Scientist: How does a binder grip a helical surface where exposed aromatic side chains lie among acids and lysines? It has to cover the greasy parts while accommodating the charges. The target is a bacterial DNA starvation/stationary phase protection protein, and the binder has 94 residues.

Target sequence: MATEKTIEHLNTLLADYMVYYQKLRNYHWNVKGHEFFKLHEKFEEGYLMTAEWADDIAERILALGGKPHSTMGEFVENARLNEETGTPNWREMVQNLVDDIQALNENSIDLIESAEEDRDRTTANVIDGIVDAQEENLWMYRTFLKD

Starting binder: RDDLDDADEEDYQEFLELLRQYYENGGGNDDDDDDGDDGDDVRLENLTRRELFDIFWDEESEVLREFRRRRRARRRRARNSDSRDDRRRRRRRQ

This is the structural model for those sequences.
């Protein structure tokens, strides 16, 4: 019961991170202009780290006896995040990532708290590491927007 | 009021302060500069935030490592009632 609820949380978060992953690749491909050289690099760093986080989440699901979502259709259907379907400029790209990271971290903190109540320290530790990294990304992106 | 804006600004000012300390201490330069270029030509506060990150956000630098340490400690104090300190300590020991 508690383990099954944790698996559902992890699978929603996995789906969100796979949508977020592809959004970062989209933005890496499509960001333009001289001002955006650092953003181009940061979007790539972001999706490389996100791939590692998705792997960590999926492996945690397997360790708990669950089955991770495994198709692009499953990720899109189960994510709370939306795919990017437009052509945002760099400010819109960064604002969209800020909104996504805030949602990802809110969901992640809920999962951490639920896992701690169930004494599942391994799940809490895995997700906390991701939250810590994403809080720094959030600060960086919000700082870029203040220019 | 935007408490998040204040926290972001505090982090940014701390990053700037660490960069100042790095130039004063880490540079170790004898500063045989010709005419006081130290003062005005490259001032960190004159850079846009993107420019500052382009130049100084270096994943291998001691400045960024120290900034992360200080930011993490401040976040720890701010979240004491919801603290993840034990989880972070366990992760670091692994």
């Amino acid at each position: 019961m508690a383990t099954e609820k944790t698996i559902e949380h992890l699978n929603t978060l996995l789906a969100d991170y796979m949508v977020y992953y592809q959004k970062l690749r989209n933005y890496h491909w499509n960001v333009k202009g001289h001002e955006f050289f650092k953003l181009h690099e940061k979007f790539e760093e972001g999706y490389l780290m996100t791939a590692e986080w998705a792997d960590d989440i999926a492996e945690r699901i397997l360790a708990l006896g669950g089955k991770p979502h495994s198709t692009m259709g499953e990720f899109v259907e189960n994510a709370r995040l939306n795919e990017e379907t437009g052509t945002p400029n760099w400010r819109e790209m960064v604002q969209n990532l800020v909104d996504d990271i805030q949602a990802l971290n809110e969901n992640s903190i809920d999962l951490i708290e639920s896992a701690e109540e169930d004494r599942d320290r391994t799940t809490a530790n895995v997700i906390d590491g991701i939250v810590d990294a994403q809080e720094e990304n959030l600060w960086m992106y919000r700082t870029f927007l203040k220019d | 009021r935007d408490d998040l804006d204040d926290a972001d600004e505090e982090d940014y000012q701390e990053f700037l302060e660490l960069l100042r300390q790095y130039y004063e201490n880490g540079g170790g330069n004898d500063d045989d500069d010709d005419d006081g270029d130290d003062g005005d030509d490259v001032r960190l506060e004159n850079l846009t935030r993107r420019e500052l990150f382009d130049i100084f956000w270096d994943e291998e630098s001691e400045v960024l490592r120290e900034f992360r340490r200080r930011r993490r400690a401040r976040r720890r104090r701010a979240r004491n009632s919801d603290s993840r300190d034990d989880r972070r300590r366990r992760r670091r020991r692994q």

Colleague: Every structure and binding effect here is computed, and none is measured. Each round makes several swaps in the working design, the best binder so far, and is judged against it.

Scientist: What happens with Asp8→Glu + Asp11→Tyr + Arg50→Asn?

Colleague: Computed binding goes down sharply, and no reliable placement emerges. In the starting binder, Asp8 and Asp11 lie against target Trp139, while Asp8 pairs with target Arg142. Arg50 forms salt bridges to target Glu35 and Asp147, which neutral Asn cannot do. Any of the three could be responsible.

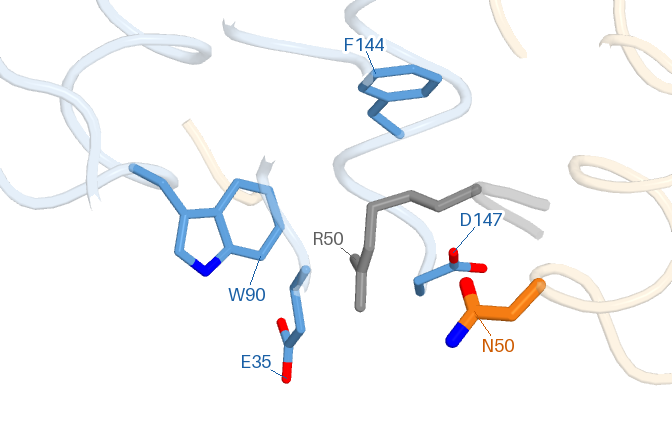
Arg50→Asn, laid onto the earlier design's pose, with the old side chain gray, the new one orange, and target Glu35, Trp90, Phe144 and Asp147 blue. In every panel, a dashed line is a polar contact in that particular model; the description keeps to bonds found in a majority of the models.

Scientist: And Tyr12→His + Asp54→Glu + Arg84→Pro?

Colleague: That is computed to be strongly unfavorable, again without a trustworthy pose. Tyr12 rests on target Trp139 and Thr143, whereas Asp54 only grazes target Lys38 and Arg84 has no stable partner. Smaller, more polar His may cover that surface poorly, though proline could also disrupt the binder's third helix.

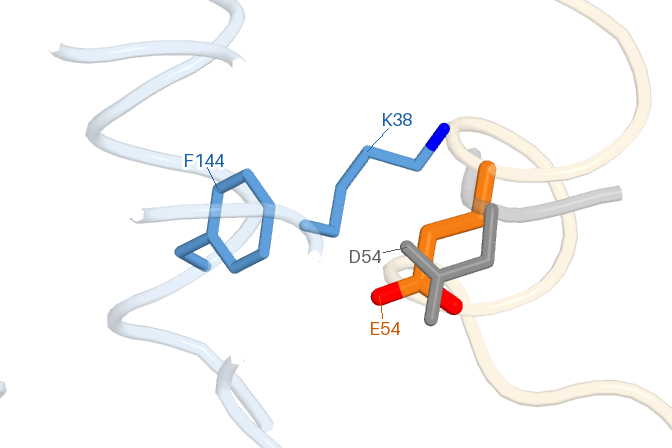
Asp54→Glu, with target Lys38 and Phe144.

Scientist: What about Leu4→Gln + Asp54→Tyr?

Colleague: Computed binding goes up, and this becomes the working design. Gln4 reaches target Arg142, where Leu had no lasting contact. Tyr54 lies against target Lys38 and hydrogen-bonds to the backbone of target His34. A ring with a hydroxyl plausibly suits both lysine's hydrocarbon stem and the nearby backbone. Binder Arg50 also gains a hydrogen bond to the backbone of target Leu145.

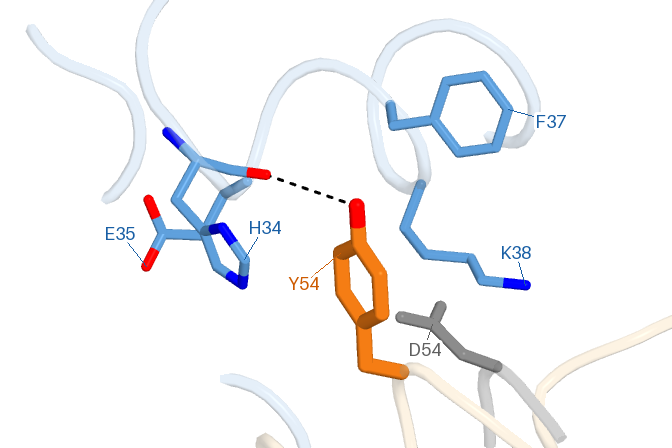
Asp54→Tyr, with target His34, Glu35, Phe37 and Lys38.

Scientist: How does Asp35→Ala + Phe53→Leu + Arg68→Lys fare?

Colleague: It is computed to be favorable, so all three carry forward. Phe53 touches target Trp139, Met140 and Thr143, while Leu settles against Thr143 and Phe144, perhaps fitting more easily. Lys68 retains arginine's contact with target Met140 and adds Glu136. Position 35 stays unengaged, but binder Arg72 and Arg76 pick up target Asp132. The credit can't be divided.

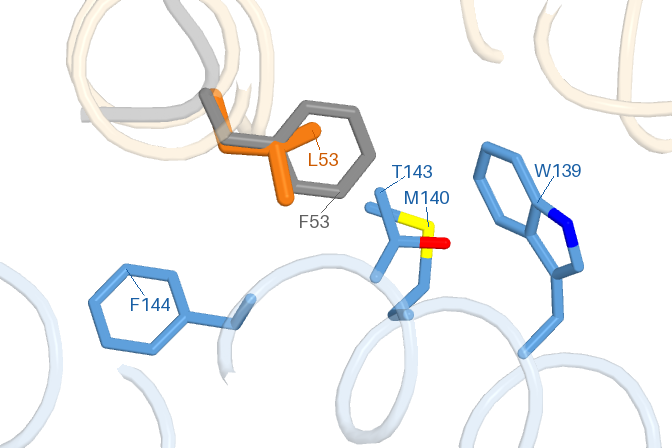
Phe53→Leu, with target Trp139, Met140, Thr143 and Phe144.

Scientist: Take Glu59→His + Leu64→Phe + Arg75→His.

Colleague: Computed binding falls a long way. His59 removes a like-charge encounter with target Glu45 but makes little contact, and Phe64 meets target Met140 just as Leu does. Short, mostly neutral His75 loses the salt bridge to target Glu135, a plausible cost. Binder Arg50 also loses its bond to the target's Leu145 backbone.

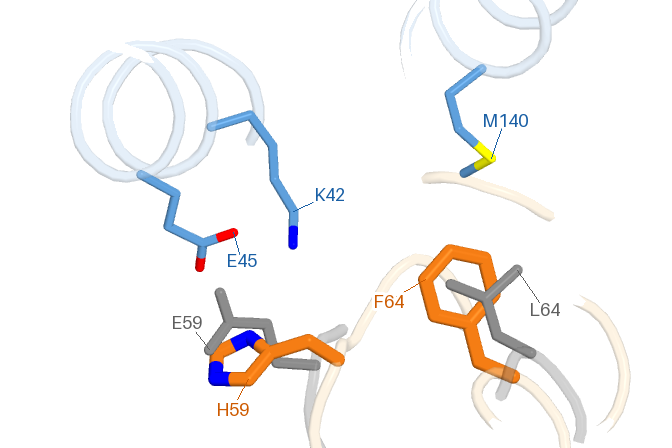
Glu59→His and Leu64→Phe, with target Lys42, Glu45 and Met140.

Scientist: What comes of Gln4→Asp + Asp8→Glu + Asp58→Tyr?

Colleague: A large drop in computed binding. Asp4 lets go of target Arg142. Yet Glu8 preserves aspartate's contacts and adds a salt bridge to target Lys146, and Tyr58 meets target Lys38 and Glu41, where Asp only brushes Lys42. Binder Tyr54 and Trp57 lose their backbone hydrogen bonds to target Lys38, so the new ring may be disturbing its neighbors.

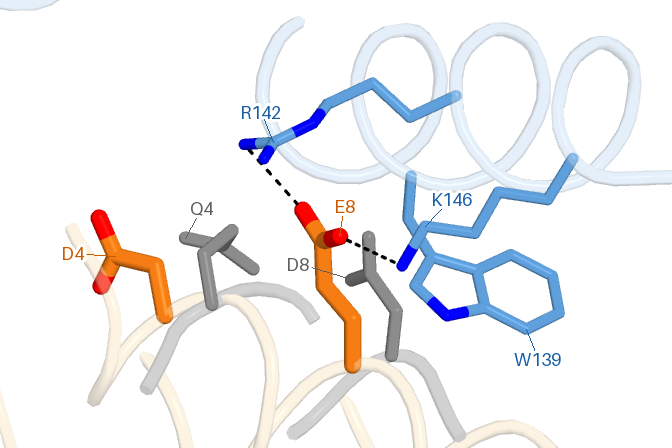
Asp8→Glu and Gln4→Asp, with target Trp139, Arg142 and Lys146.

Scientist: And Tyr12→Lys + Phe67→Ser?

Colleague: The pair is computed to be highly unfavorable, leaving no dependable model of the complex. Both original rings lean on target Trp139, from different binder helices. Flexible, charged Lys and tiny Ser probably cannot replace that aromatic cover.

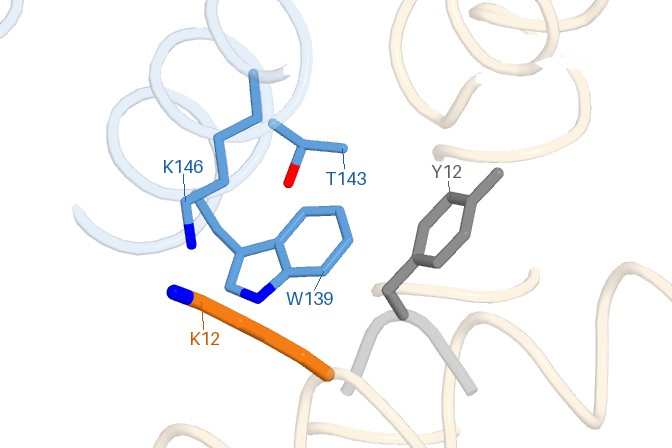
Tyr12→Lys, with target Trp139, Thr143 and Lys146.

Scientist: What do Leu53→Thr + Arg72→Leu + Arg79→Asn do?

Colleague: They send computed binding far down. Thr53 trades target Phe144 for Met140. Leu72 still touches target Asp132 but cannot pair with Glu136, and Asn79 gives up salt bridges to target Asp128 and Asp132. Binder Arg75 loses its bridge to target Glu135 too. This acidic stretch seems to need positive partners, although the smaller, more polar Thr53 may share the blame.

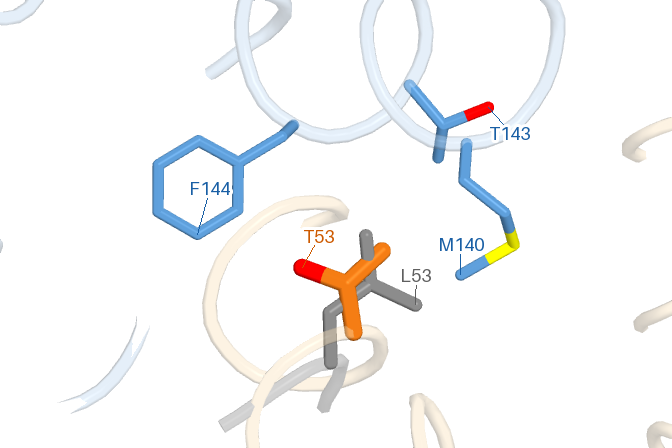
Leu53→Thr, with target Met140, Thr143 and Phe144.

Scientist: How about Tyr54→Leu + Arg72→Pro + Arg75→Lys?

Colleague: Computed binding goes down steeply, and the binder shifts position. Leu54 keeps touching target Lys38 and Phe144 but lacks tyrosine's hydrogen bonds to the target's His34 and Glu35 backbone. Pro72 and Lys75 lose the salt bridges to target Glu136 and Glu135, respectively. Proline may distort the helix, so this is no clean test of Lys against Arg.

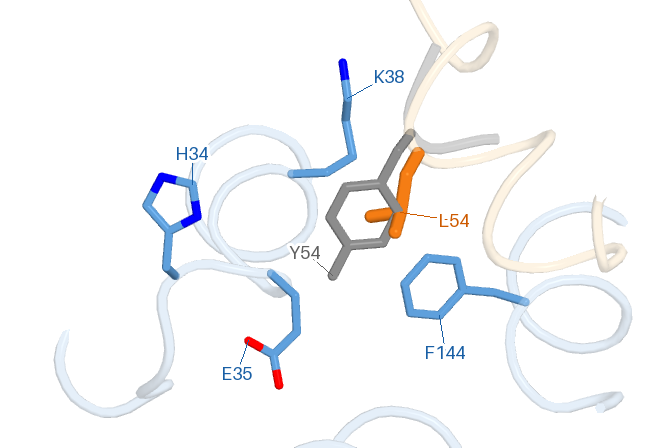
Tyr54→Leu, with target His34, Glu35, Lys38 and Phe144.

Scientist: And Arg49→Glu + Asp58→Ser + Glu59→Val?

Colleague: That set is computed to be very unfavorable, with no credible pose. Arg49 lies along target Thr143 and Lys146, and Glu might be repelled by nearby target Asp147. Asp58 and Glu59 sit in a binder loop by target Lys42 and Glu45, and replacing them could change its shape. Without new contacts to inspect, the cause stays open.

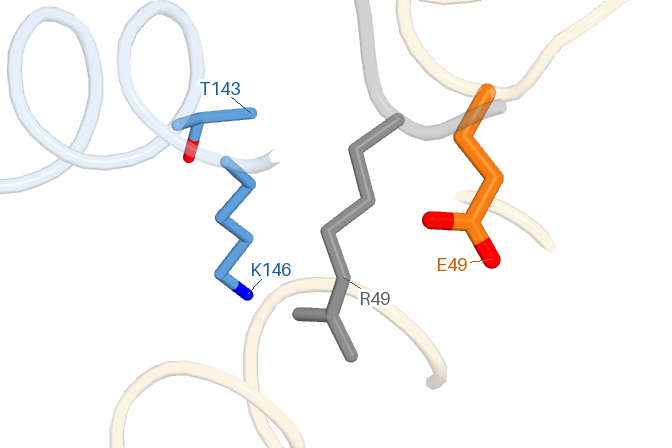
Arg49→Glu, with target Thr143 and Lys146.

Scientist: What is the result of Tyr54→Val + Phe67→Ser + Arg71→Ile?

Colleague: Computed binding is much lower. Val54, like Leu, keeps target Lys38 and Phe144 but forfeits the hydrogen bonds. Ser67 no longer reaches target Trp139. Ile71 still does, though it loses arginine's bond to the target's Glu135 backbone. Removing two rings probably costs more than a few contacts gained elsewhere repay.

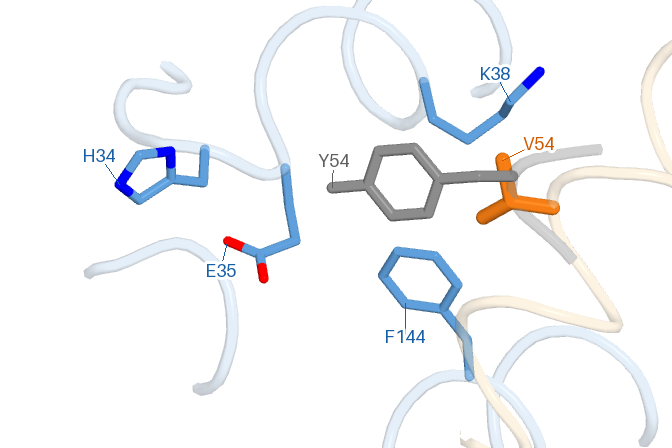
Tyr54→Val, with target His34, Glu35, Lys38 and Phe144.

Scientist: Consider Asp3→Leu + Arg49→Pro + Arg71→Phe.

Colleague: This is computed to be favorable and becomes the working design. Phe71 spreads across target Glu135, Glu136 and Trp139, giving up a hydrogen bond but removing a positive charge beside target Arg142. Pro49 keeps the contacts with target Thr143 and Lys146. It sits at the start of the second helix, where proline is often comfortable, and neighboring Arg50 gains a backbone hydrogen bond with target Lys146. Position 3 stays out of contact, so the other two are likelier contributors, though neither is tested alone.

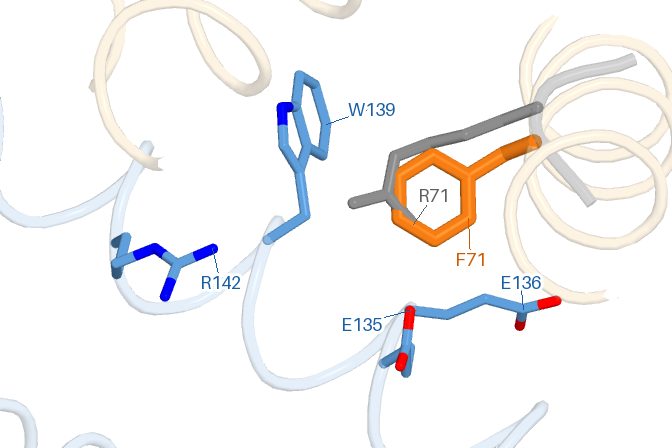
Arg71→Phe, with target Glu135, Glu136, Trp139 and Arg142.

Scientist: What about Leu16→Lys + Arg50→Ser + Asp86→Glu?

Colleague: Computed binding goes down. Ser50 still touches target Phe144 and hydrogen-bonds to Lys146 and Asp147. However, it loses arginine's reach to target Trp90, the salt bridge to Asp147 and the bonds to the Phe144 and Leu145 backbone. Position 16 has no target partner, and Glu86 escapes a like-charge approach to target Glu113. That points to Ser50, unless Lys16 unsettles the binder's fold.

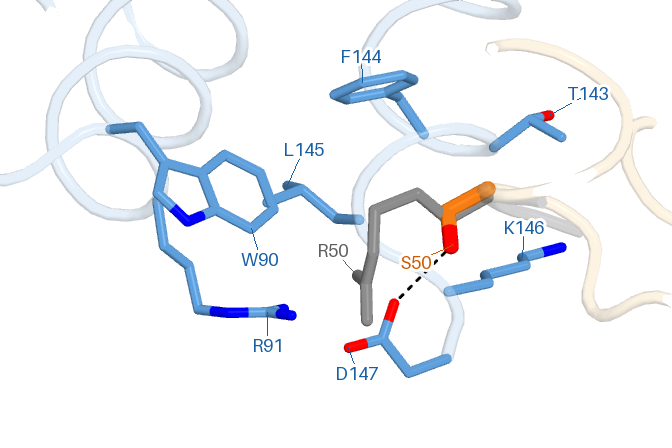
Arg50→Ser, with target Trp90, Arg91, Phe144, Leu145, Lys146 and Asp147.

Scientist: And Val42→Leu + Leu64→Met + Gln94→Leu?

Colleague: Computed binding is essentially unchanged, so the working design stays. Met64 lies against target Met140 as Leu does, a reasonable exchange between similarly sized greasy side chains. Binder positions 42 and 94 engage the target neither before nor after.

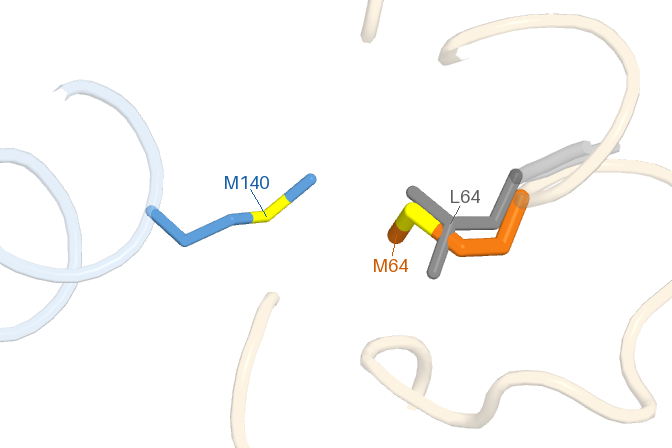
Leu64→Met, with target Met140.

Scientist: How does Glu10→Val + Glu59→Asp + Arg88→Leu turn out?

Colleague: It is computed to be about neutral and isn't kept. Asp59 gains a salt bridge to target Lys42 but remains close to the negative Glu45. Positions 10 and 88 make no lasting contact, while binder Arg87 gains a bridge to target Glu113. The extra pairs bring no evident benefit, perhaps because water competes for them.

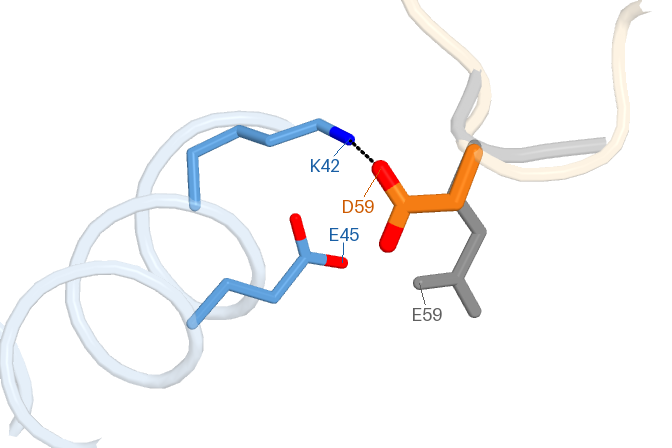
Glu59→Asp, with target Lys42 and Glu45.

Scientist: And Thr48→Ser + Gln94→Leu?

Colleague: Computed binding holds steady, and the swaps are set aside. Ser48 touches target Asp147 as Thr does, suggesting that the methyl group matters little. Leu94 again finds no partner.

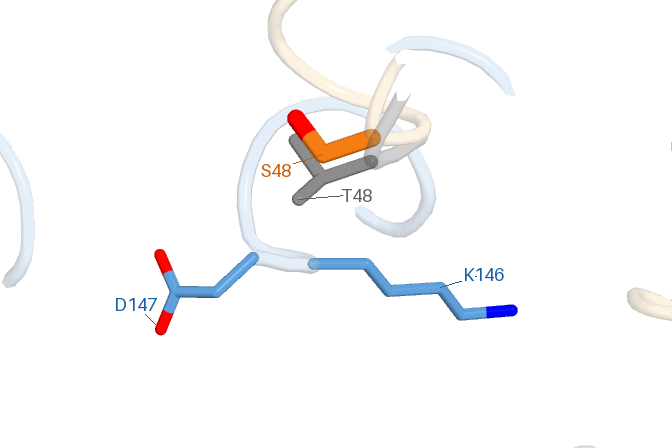
Thr48→Ser, with target Lys146 and Asp147.

Scientist: Which design comes out best overall?

Colleague: The one carrying Asp3→Leu + Leu4→Gln + Asp35→Ala + Arg49→Pro + Phe53→Leu + Asp54→Tyr + Arg68→Lys + Arg71→Phe. Its computed binding is far above the start's, and its interface is modelled with confidence.

Final binder: RDLQDDADEEDYQEFLELLRQYYENGGGNDDDDDAGDDGDDVRLENLTPRELLYIFWDEESEVLREFKRRFRARRRRARNSDSRDDRRRRRRRQ

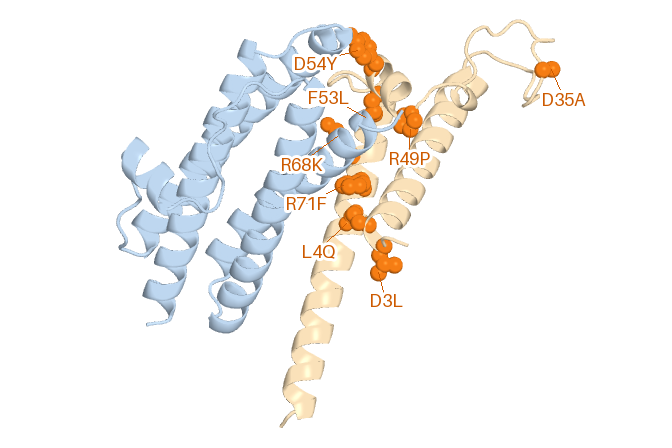
The whole final complex, with the target pale blue, the binder pale orange, and side chains that differ from the start as orange spheres.

Scientist: So what does this target want from a binder?

Colleague: The predictions favor a hydrophobic center with matched polar edges. Binder rings at 12, 15, 67 and 71 gather around target Trp139, while Leu53, Trp57 and either Leu or Met at 64 cover target Met140 and its surroundings. Tyr54 supplies both a ring for target Lys38 and a hydroxyl for the nearby backbone. Asp8 pairs with target Arg142, and long, positive Arg50, preceded by Pro49, holds the target's C-terminal end. Arginines at 72, 75, 76 and 79 face the target's acidic Asp128, Asp132, Glu135 and Glu136.

They disfavor designs that lose the rings at 12, 54 or 67, shorten Arg50, strip those arginines or put proline inside the third helix. Because swaps come in groups, each individual preference is an inference, and an added salt bridge doesn't guarantee better computed binding.